# A nanobody on the surface of an ACT domain-containing protein

## The covered surface

The target is an ACT domain-containing protein from an unclassified Candidatus Omnitrophota bacterium, and the binder is a nanobody. The binder covers a surface with three characters: a basic stretch on the helices, an acidic loop, and a strand patch that is largely greasy or neutral.

Target sequence: MIKNVKLAKEIVVMAEHKPGVFAAVASVLADRGISMTAVSAQAAGGVGLINFVADEHLRACDLLRKKKMPYHENGVLLVEVDDKPGIFRKLTSILASKKINILNVYGSAVKTYESCLLVLSTDNNQKASVLLRNAI

Starting binder sequence, the first reference: QVQLAETGGGLVQPGGARTLSCAASESILSIHYMGWYRQAPGKPRELVAEILDSGDTFYGDSLKGRFTISRDNAANTVNLQMNNLAPEDTALYYCNAGVKRKFFSFEYWGQGTQVTVSS

Structure prediction before any mutation:
């Protein structure tokens, strides 16, 4: 069941792929008491890519800027869901019915109040947010 | 919702000192962070200081050493001690707080208190 839908931003750190890059980002945020609520890290062609949503977005961005760690922000949907069978089928069916492409999905590793947080990127986030909000 | 009330603003002579207080409508021990921002006319709002529920403190780059943030658990306030004030410190000072609810913090702001350092 879809419980909540919100337009928000993710943070993207792109860096040369080498040991310790993710640890450096995680350490900087943890030192300031900022949680990476959901994170996806991957590497391709010598480049590391860390996408995440912080519990305190503004503070996270300010901190990365002060530490001179290059980053950018992307618009995303935050979708709070029950972790039950068929939730991804429901999400994909709603978006496919209006020909909205999912570009990226990742989620929180930990449940809070029987809920999971999905971070969703689409080719039309505004329309996706309306469609998913109607399905609550 | 958290309500924040700032006190302690006013006119100060250059080189003077002043303490700002921020009272919160909830226990400051249950608030993830509280802090102070300031905004001078024509400038963006900037971080002055913040204190986490852990007691850890952080300061704006140019303000370290002159300003001290602390909390007073008995009074349920977060205080900003400002020393050696200069005309450049003239600004509207805002208290803010972040309260964790589920996945994210919700941010609350006070109305602000004016500090004016005569030139």
């Amino acid at each position: 069941m879809i419980k909540n839908v919100k337009l928000a931003k993710e943070i993207v750190v792109m860096a040369e792929h080498k040991p310790g890059v993710f640890a450096a980002v995680a350490s900087v945020l943890a030192d300031r008491g900022i949680s990476m609520t959901a994170v996806s890290a991957q590497a391709a062609g010598g480049v590391g890519l860390i996408n995440f949503v912080a519990d305190e977005h503004l503070r996270a961005c300010d901190l990365l800027r002060k530490k001179k760690m290059p980053y950018h922000e992307n618009g995303v949907l935050l979708v709070e869901v029950d972790d039950k069978p068929g939730i991804f089928r429901k999400l994909t069916s709603i978006l496919a019915s209006k020909k909205i492409n999912i570009l990226n999905v990742y989620g929180s590793a930990v449940k809070t109040y029987e809920s999971c947080l999905l971070v969703l990127s689409t080719d039309n986030n505004q329309k996706a947010s309306v469609l998913l909000r109607n399905a609550i | 919702q958290v309500q924040l009330a700032e006190t302690g603003g006013g006119l100060v002579q250059p080189g003077g000192a002043r303490t700002l207080s921020c009272a919160a409508s909830e226990s400051i021990l249950s608030i993830h962070y509280m802090g102070w921002y300031r905004q001078a006319p024509g400038k963006p709002r900037e971080l002055v200081a913040e204190i986490l529920d852990s007691g850890d403190t952080f300061y704006g780059d140019s303000l370290k050493g002159r300003f001290t943030i602390s909390r007073d658990n008995a009074a349920n306030t977060v205080n900003l001690q400002m020393n050696n004030l200069a005309p450049e410190d003239t600004a509207l000072y805002y208290c803010n707080a972040g309260v964790k609810r589920k996945f994210f913090s919700f941010e609350y702001w006070g109305q602000g208190t004016q500090v004016t350092v005569s030139s």

Residues are numbered sequentially along each chain, not by an antibody scheme. On the target, Arg32, Arg59 and Lys66 form the basic stretch, Asp55 and Glu56 the acidic loop, and Thr37, Leu78, Cys116 and Leu117 much of the strand patch, with Glu80 at its side. Structures and effects alike were computed, each effect by comparing how a structure prediction model rated the two interfaces. Nothing was measured, so whether any design binds is unknown.

## The acidic loop and its surroundings

Trial 1 combined Y33N + F103R + S105N. In the reference, the binder's Tyr33 lay against the target's Glu56 and Arg59, Phe103 filled the strand patch around Thr37, Cys116 and Leu117, and Ser105 hydrogen-bonded to Asp55 and Glu56. Once the three replacements were introduced, the binder was predicted to become weaker, and the reference stood. The model gave no dependable placement for the new side chains. F103R would set a charge against a mostly uncharged patch, a plausible but unisolated cause.

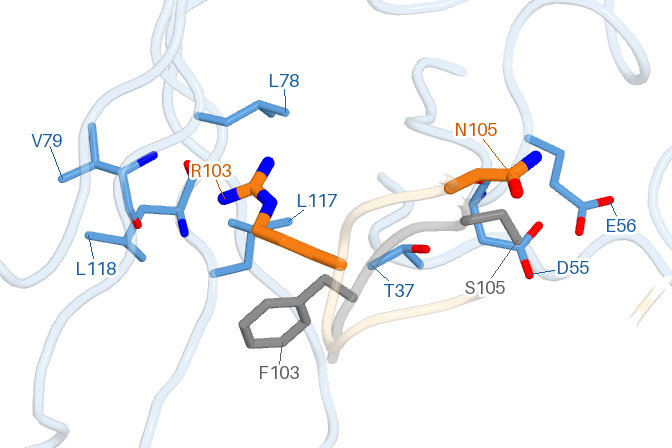
Close-up of F103R and S105N laid onto the earlier design's pose, with old side chains gray, new ones orange, and target residues including Thr37, Asp55, Glu56 and Leu117 blue. Throughout, dashed lines are the polar contacts of just the one model drawn; the description keeps to bonds found in a majority of the models.

Trial 2 paired Y33L + L52I. Tyr33 had the contacts just described, while the binder's Leu52 only brushed the target's Arg32, Gly33 and Arg59. The pair probably impaired binding, by the model's estimate, and was not kept. No reliable new contacts emerged. Leucine offers Glu56 and Arg59 neither an aromatic ring nor a polar group, which may have mattered.

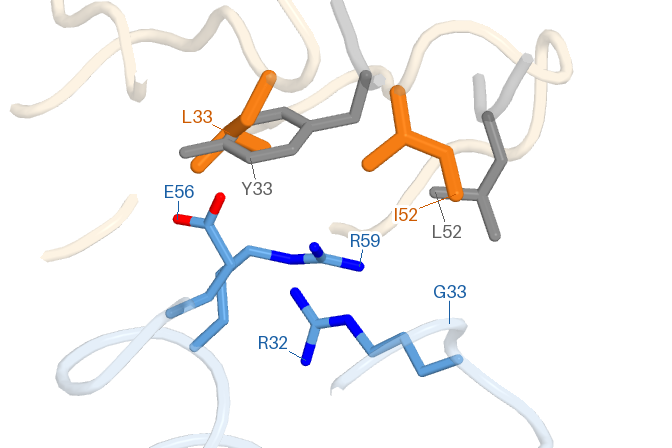
Close-up of Y33L and L52I near target residues Arg32, Gly33, Glu56 and Arg59.

Trial 3 paired L52E + K100R. The binder's Lys100 had formed a salt bridge with the target's Asp55. As for L52E + K100R, it was predicted to hurt binding, and the reference was unchanged. The new side chains could not be placed with confidence. Arginine keeps lysine's positive charge, so charge alone does not explain the result.

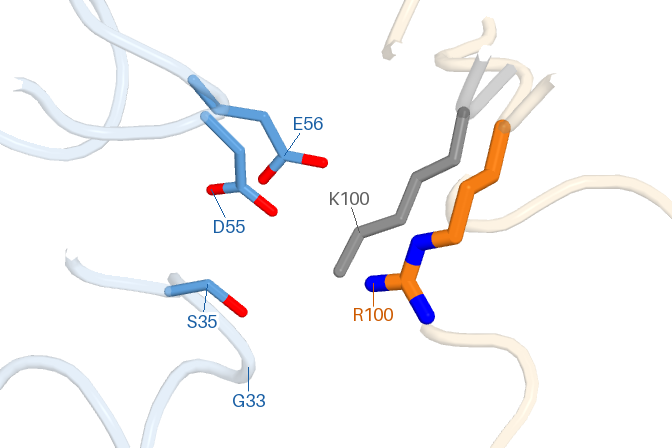
Close-up of K100R laid onto the earlier design's pose, near target residues Gly33, Ser35, Asp55 and Glu56.

Trial 4 combined H32R + Y33W + S105F. The binder's His32 had hydrogen-bonded to the backbone of the target's Gly33 and to Glu56; Tyr33 and Ser105 were as before. With all three acquired, the complex was predicted to be less stable, and none was carried forward. The modelled pose was too uncertain to read contacts from. Phenylalanine at 105 is both bulky and nonpolar, perhaps a poor neighbor for two acids.

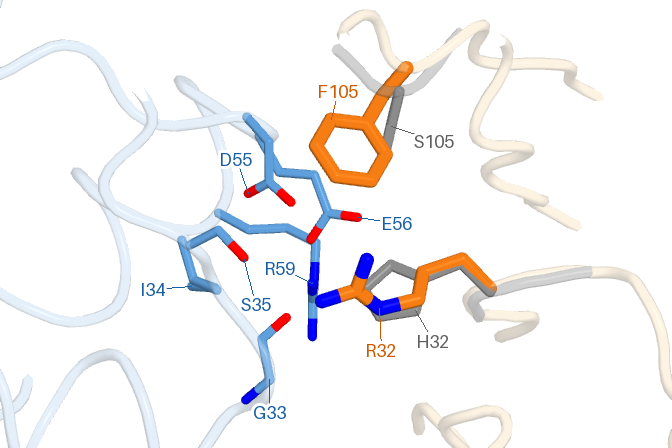
Close-up of S105F and H32R laid onto the earlier design's pose, near target residues Gly33, Asp55, Glu56 and Arg59.

Trial 5 paired L52F + F58Y, the binder's Phe58 having rested on the target's Arg32. For this variant, the predicted binding affinity declined, and the reference stayed. Without a trustworthy pose, the contacts leave the cause open.

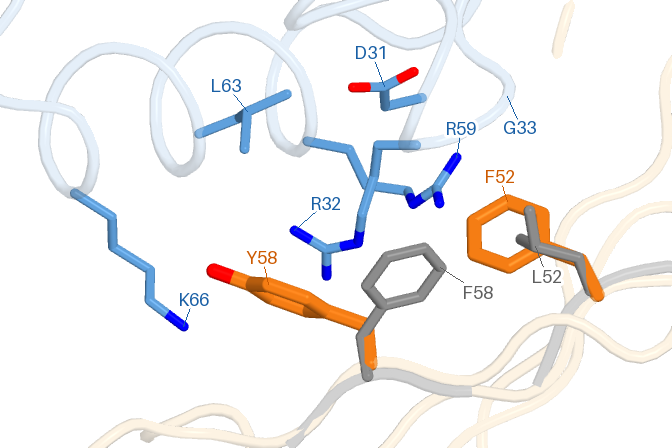
Close-up of F58Y and L52F laid onto the earlier design's pose, near target residues Arg32, Gly33, Arg59 and Lys66.

## CDR1 between Glu56 and Arg59

Trial 6 paired Y33W + S105H, at two positions that both met Glu56. Once they were introduced, the binder was predicted to become neither clearly tighter nor clearly weaker, so the reference was retained. Trp33 hydrogen-bonded to Glu56 and still lay against Arg59, and His105 hydrogen-bonded to Asp55 and Glu56. In exchange, His32 lost its bond to Glu56 and Lys100 its salt bridge with Asp55. These gains and losses may have cancelled.

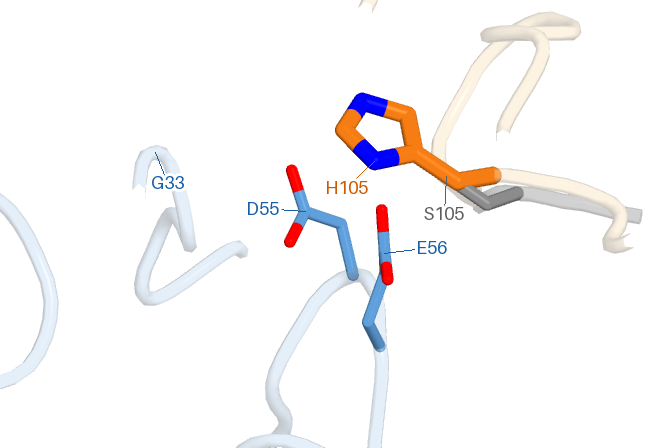
Close-up of S105H near target residues Gly33, Asp55 and Glu56.

Trial 7 combined Y33F + L52E + S105R, again replacing the Tyr33 and Ser105 contacts and Leu52's light touch. The trio probably impaired binding, according to the prediction, and was dropped. Its new contacts were unresolved. Arg105 would bring a positive charge to an acidic loop, so simple charge matching does not account for the loss.

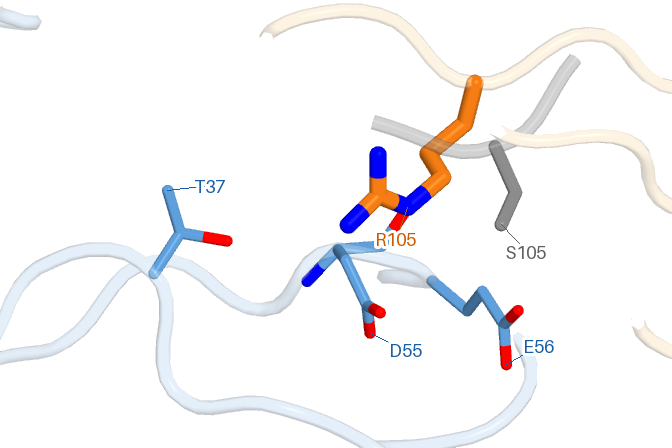
Close-up of S105R laid onto the earlier design's pose, near target residues Thr37, Asp55 and Glu56.

Trial 8 paired Y33R + D53N. Tyr33 still lay against Glu56 and Arg59; the binder's Asp53 had no steady contact with the target. As for Y33R + D53N, it was predicted to help binding by a large margin, and both replacements entered the reference. Arg33 formed a salt bridge with Glu56 and rested on Arg59, despite the like charges there. Asn53 still made no steady contact. The new charge pairing is the likely reason, although D53N was never tested apart.

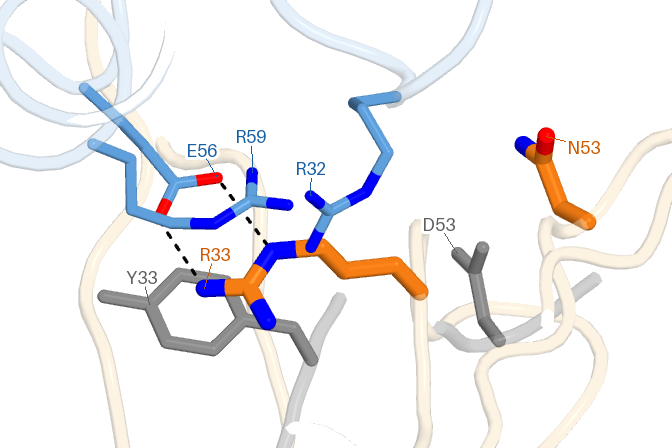
Close-up of Y33R and D53N near target residues Arg32, Glu56 and Arg59.

## The tip of CDR3

Trial 9 paired F104Y + S105A. In the new reference, the binder's Phe104 lay against the target's Val53, Asp55, Leu78 and Leu117, and Ser105 hydrogen-bonded to Asp55 through both backbone and side chain. With the pair acquired, the complex was predicted to be about as stable as before, and the reference was kept. Tyr104 moved to Lys6, while Ala105 kept the backbone bond. Lys100 gained a hydrogen bond to Gly33's backbone, but Phe103's backbone lost its bond to Thr37, a possible offset.

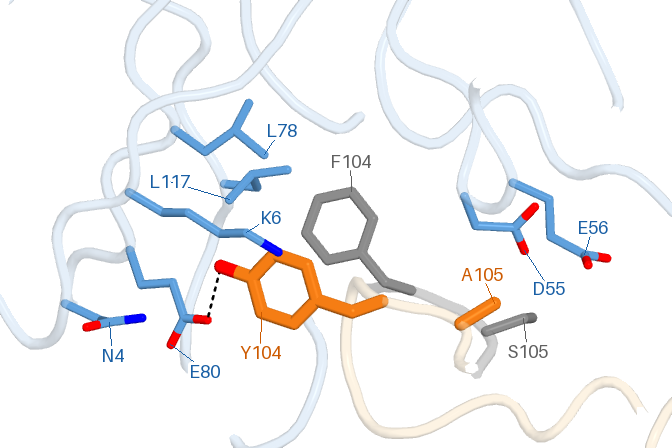
Close-up of F104Y and S105A near target residues Asn4, Lys6, Asp55, Leu78 and Leu117.

Trial 10 combined H32Y + F104H + S105K. His32 now hydrogen-bonded only to Gly33's backbone; Phe104 and Ser105 had the contacts given for trial 9. For this variant, the predicted binding affinity declined sharply, and the reference held. No new contact could be assigned, so the size of the drop remains unexplained.

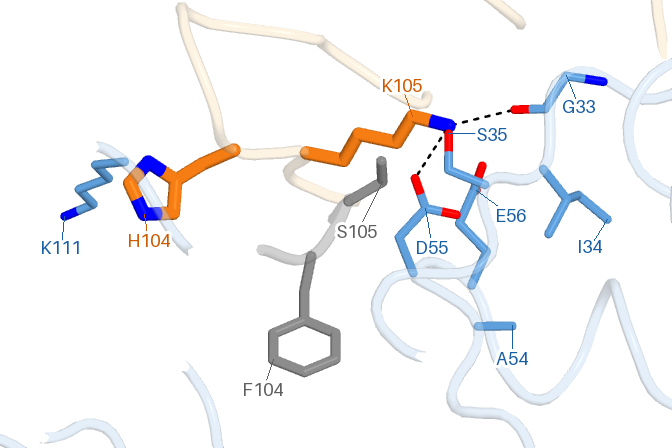
Close-up of S105K and F104H near target residues Gly33, Ser35, Asp55 and Glu56.

## The flanks of CDR3

Trial 11 paired G98V + K102R. The binder's Gly98 touched nothing steadily, while Lys102 formed a salt bridge with the target's Glu80 and lay against Thr112 and Tyr113, with Lys3 close by. Once the pair was introduced, the binder was predicted to become weaker, and the reference was unchanged. Val98 only grazed Glu56. Arg102 kept Glu80 and Thr112 but lost Tyr113. Phe104 also lost its contacts with Asp55 and Leu117, which may explain the result.

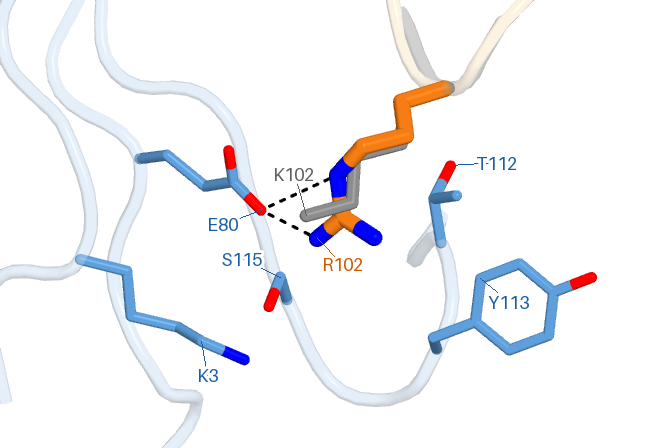
Close-up of K102R near target residues Lys3, Glu80, Thr112 and Tyr113.

Trial 12 combined G98V + K102R + E107D, adding one replacement to the previous pair. The binder's Glu107 had sat near the target's Glu56, like charge facing like. The trio probably improved binding, on the model's evidence, and all three joined the reference. Asp107 formed a salt bridge with Arg59, Val98 rested on Glu56, and Arg102 kept Glu80, Thr112 and Tyr113. Glu50 lost its salt bridge with Arg59. Set beside trial 11, the result isolates E107D as the favorable step in this background, plausibly by trading a repulsion for an attraction.

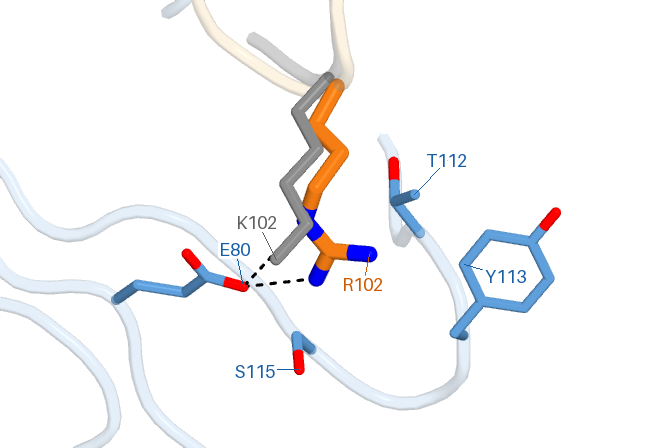
Close-up of K102R near target residues Glu80, Thr112, Tyr113 and Ser115.

## The tip of CDR3 in the new background

Trial 13 returned to F104Y + S105A. Phe104 now lay against Lys6 and Leu78, and Ser105 hydrogen-bonded to Asp55's backbone. As for F104Y + S105A here, it was predicted to help binding, and both replacements were carried forward. Tyr104 hydrogen-bonded to Asn4 and stayed on Lys6; Ala105 still rested on Asp55. Lys100 gained a salt bridge with Glu56 and a hydrogen bond to Gly33's backbone. Tyrosine's polar hydroxyl, which found no such partner in trial 9, may have contributed.

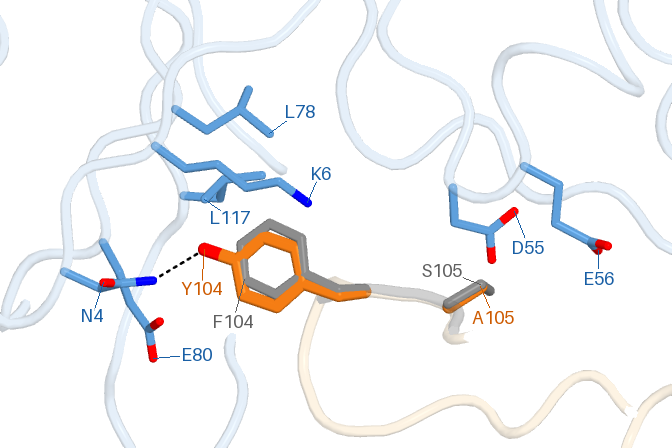
Close-up of F104Y and S105A near target residues Asn4, Lys6, Asp55, Glu56 and Leu78.

## The strand patch and the charged helix

Trial 14 combined V98R + R102Y + F103R. Val98 had rested on Glu56, Arg102 had paired with Glu80, and Phe103 had filled the strand patch. With the three acquired, the complex was predicted to be far less stable, and the reference stood. The new side chains had no settled position. R102Y would remove the positive charge facing Glu80, one possible contributor among three.

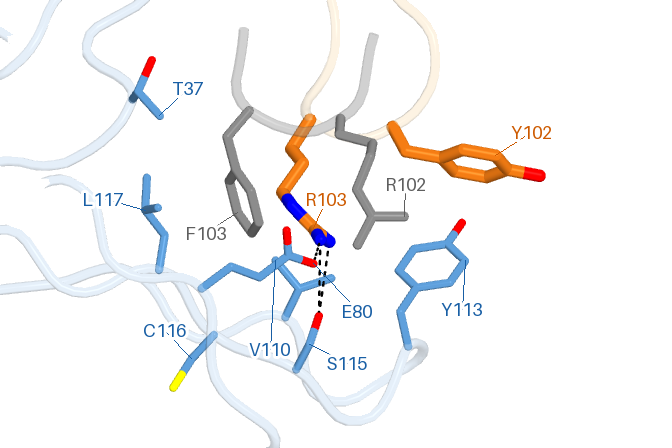
Close-up of F103R and R102Y near target residues Thr37, Glu80, Tyr113, Cys116 and Leu117.

Trial 15 combined R33K + L52Y + D107E. Arg33 had bridged to Glu56, hydrogen-bonded to Arg32's backbone and rested on Arg59; Asp107 had paired with Arg59. For this variant, the predicted binding affinity fell steeply, and nothing was carried forward. Lys33 kept the salt bridge but no longer rested on Arg59. Tyr52 gained hydrogen bonds to the backbone of Asp31, Arg32 and Gly33, and Glu107 kept its pairing. Lys100 lost its salt bridge with Glu56. These contacts do not explain so large a fall.

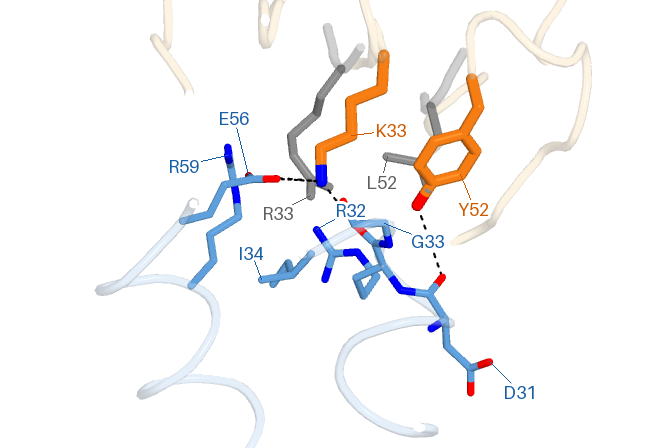
Close-up of R33K and L52Y near target residues Asp31, Arg32, Gly33, Glu56 and Arg59.

Trial 16 paired E50Y + F103R. Glu50 had formed a salt bridge with Arg32, and Phe103 still occupied the strand patch. Once both were introduced, the binder was predicted to become much weaker, and the reference remained. The model could not settle the new contacts. Again, a charge at 103 would face a mostly uncharged patch, though E50Y also gave up a charge pairing.

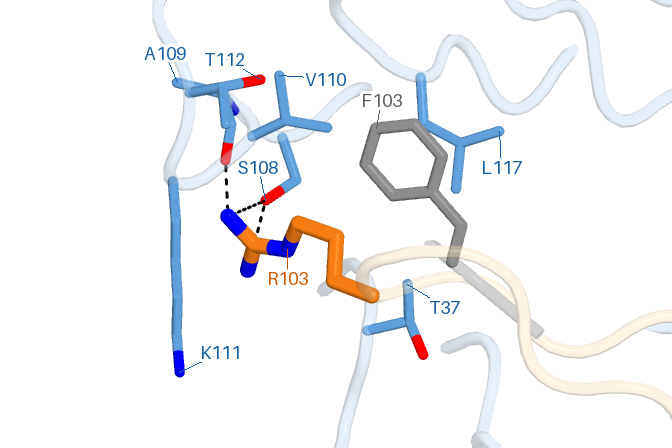
Close-up of F103R near target residues Thr37, Val110, Thr112 and Leu117.

Trial 17 paired R33Y + F58Y, replacing Arg33 and the Phe58 that rested on Arg32. The pair probably impaired binding severely, the model indicated, and was not adopted. No clear pose supported the new residues. Tyrosine cannot supply the positive charge that had paired with Glu56, a likely factor.

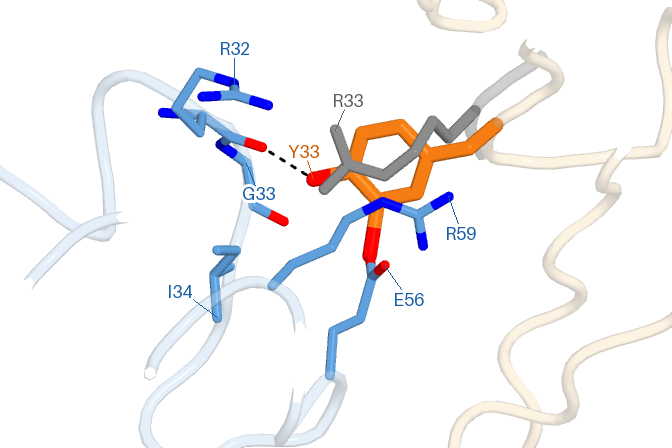
Close-up of R33Y near target residues Arg32, Gly33, Glu56 and Arg59.

## The whole interface

The best design overall was the one reached in trial 13, predicted to be a far better binder than the start. It carries Y33R + D53N + G98V + K102R + F104Y + S105A + E107D.

Final binder sequence: QVQLAETGGGLVQPGGARTLSCAASESILSIHRMGWYRQAPGKPRELVAEILNSGDTFYGDSLKGRFTISRDNAANTVNLQMNNLAPEDTALYYCNAVVKRRFYAFDYWGQGTQVTVSS

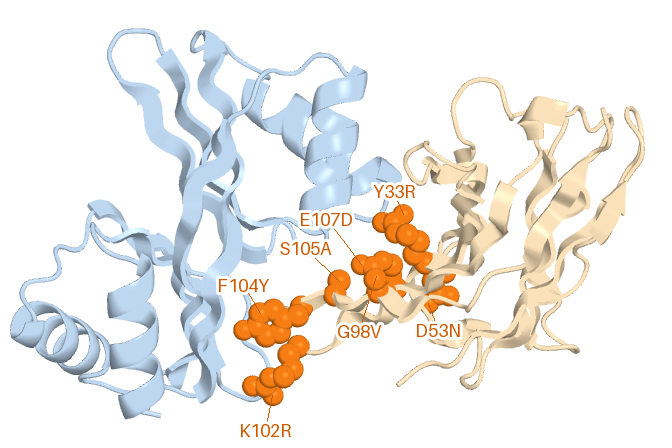
The whole final complex, with the target pale blue, the binder pale orange, and the side chains that differ from the start shown as orange spheres.

## What this surface asks of a binder

The predictions favor matching charge locally. Position 33 suits arginine, which reaches both Glu56 and Arg59; lysine, tyrosine and smaller or uncharged alternatives gave no gain in the combinations tried. Position 107 favors aspartate facing Arg59, the best-isolated lesson here. Glutamate at 50, lysine at 100 and a positive residue at 102 are worth keeping opposite Arg32, the acidic loop and Glu80.

Position 103 calls for a large aromatic side chain on the strand patch: arginine there appeared only in weaker predicted variants, always with companions. Tyrosine suits 104 and small alanine suits 105, but their benefit depended on the background and was seen only for the pair. Bulky or charged replacements at 105 brought no gain, even where their charge seemed suitable. Leucine at 52 and phenylalanine at 58 are also best left alone, with the caution that their replacements were never tested singly.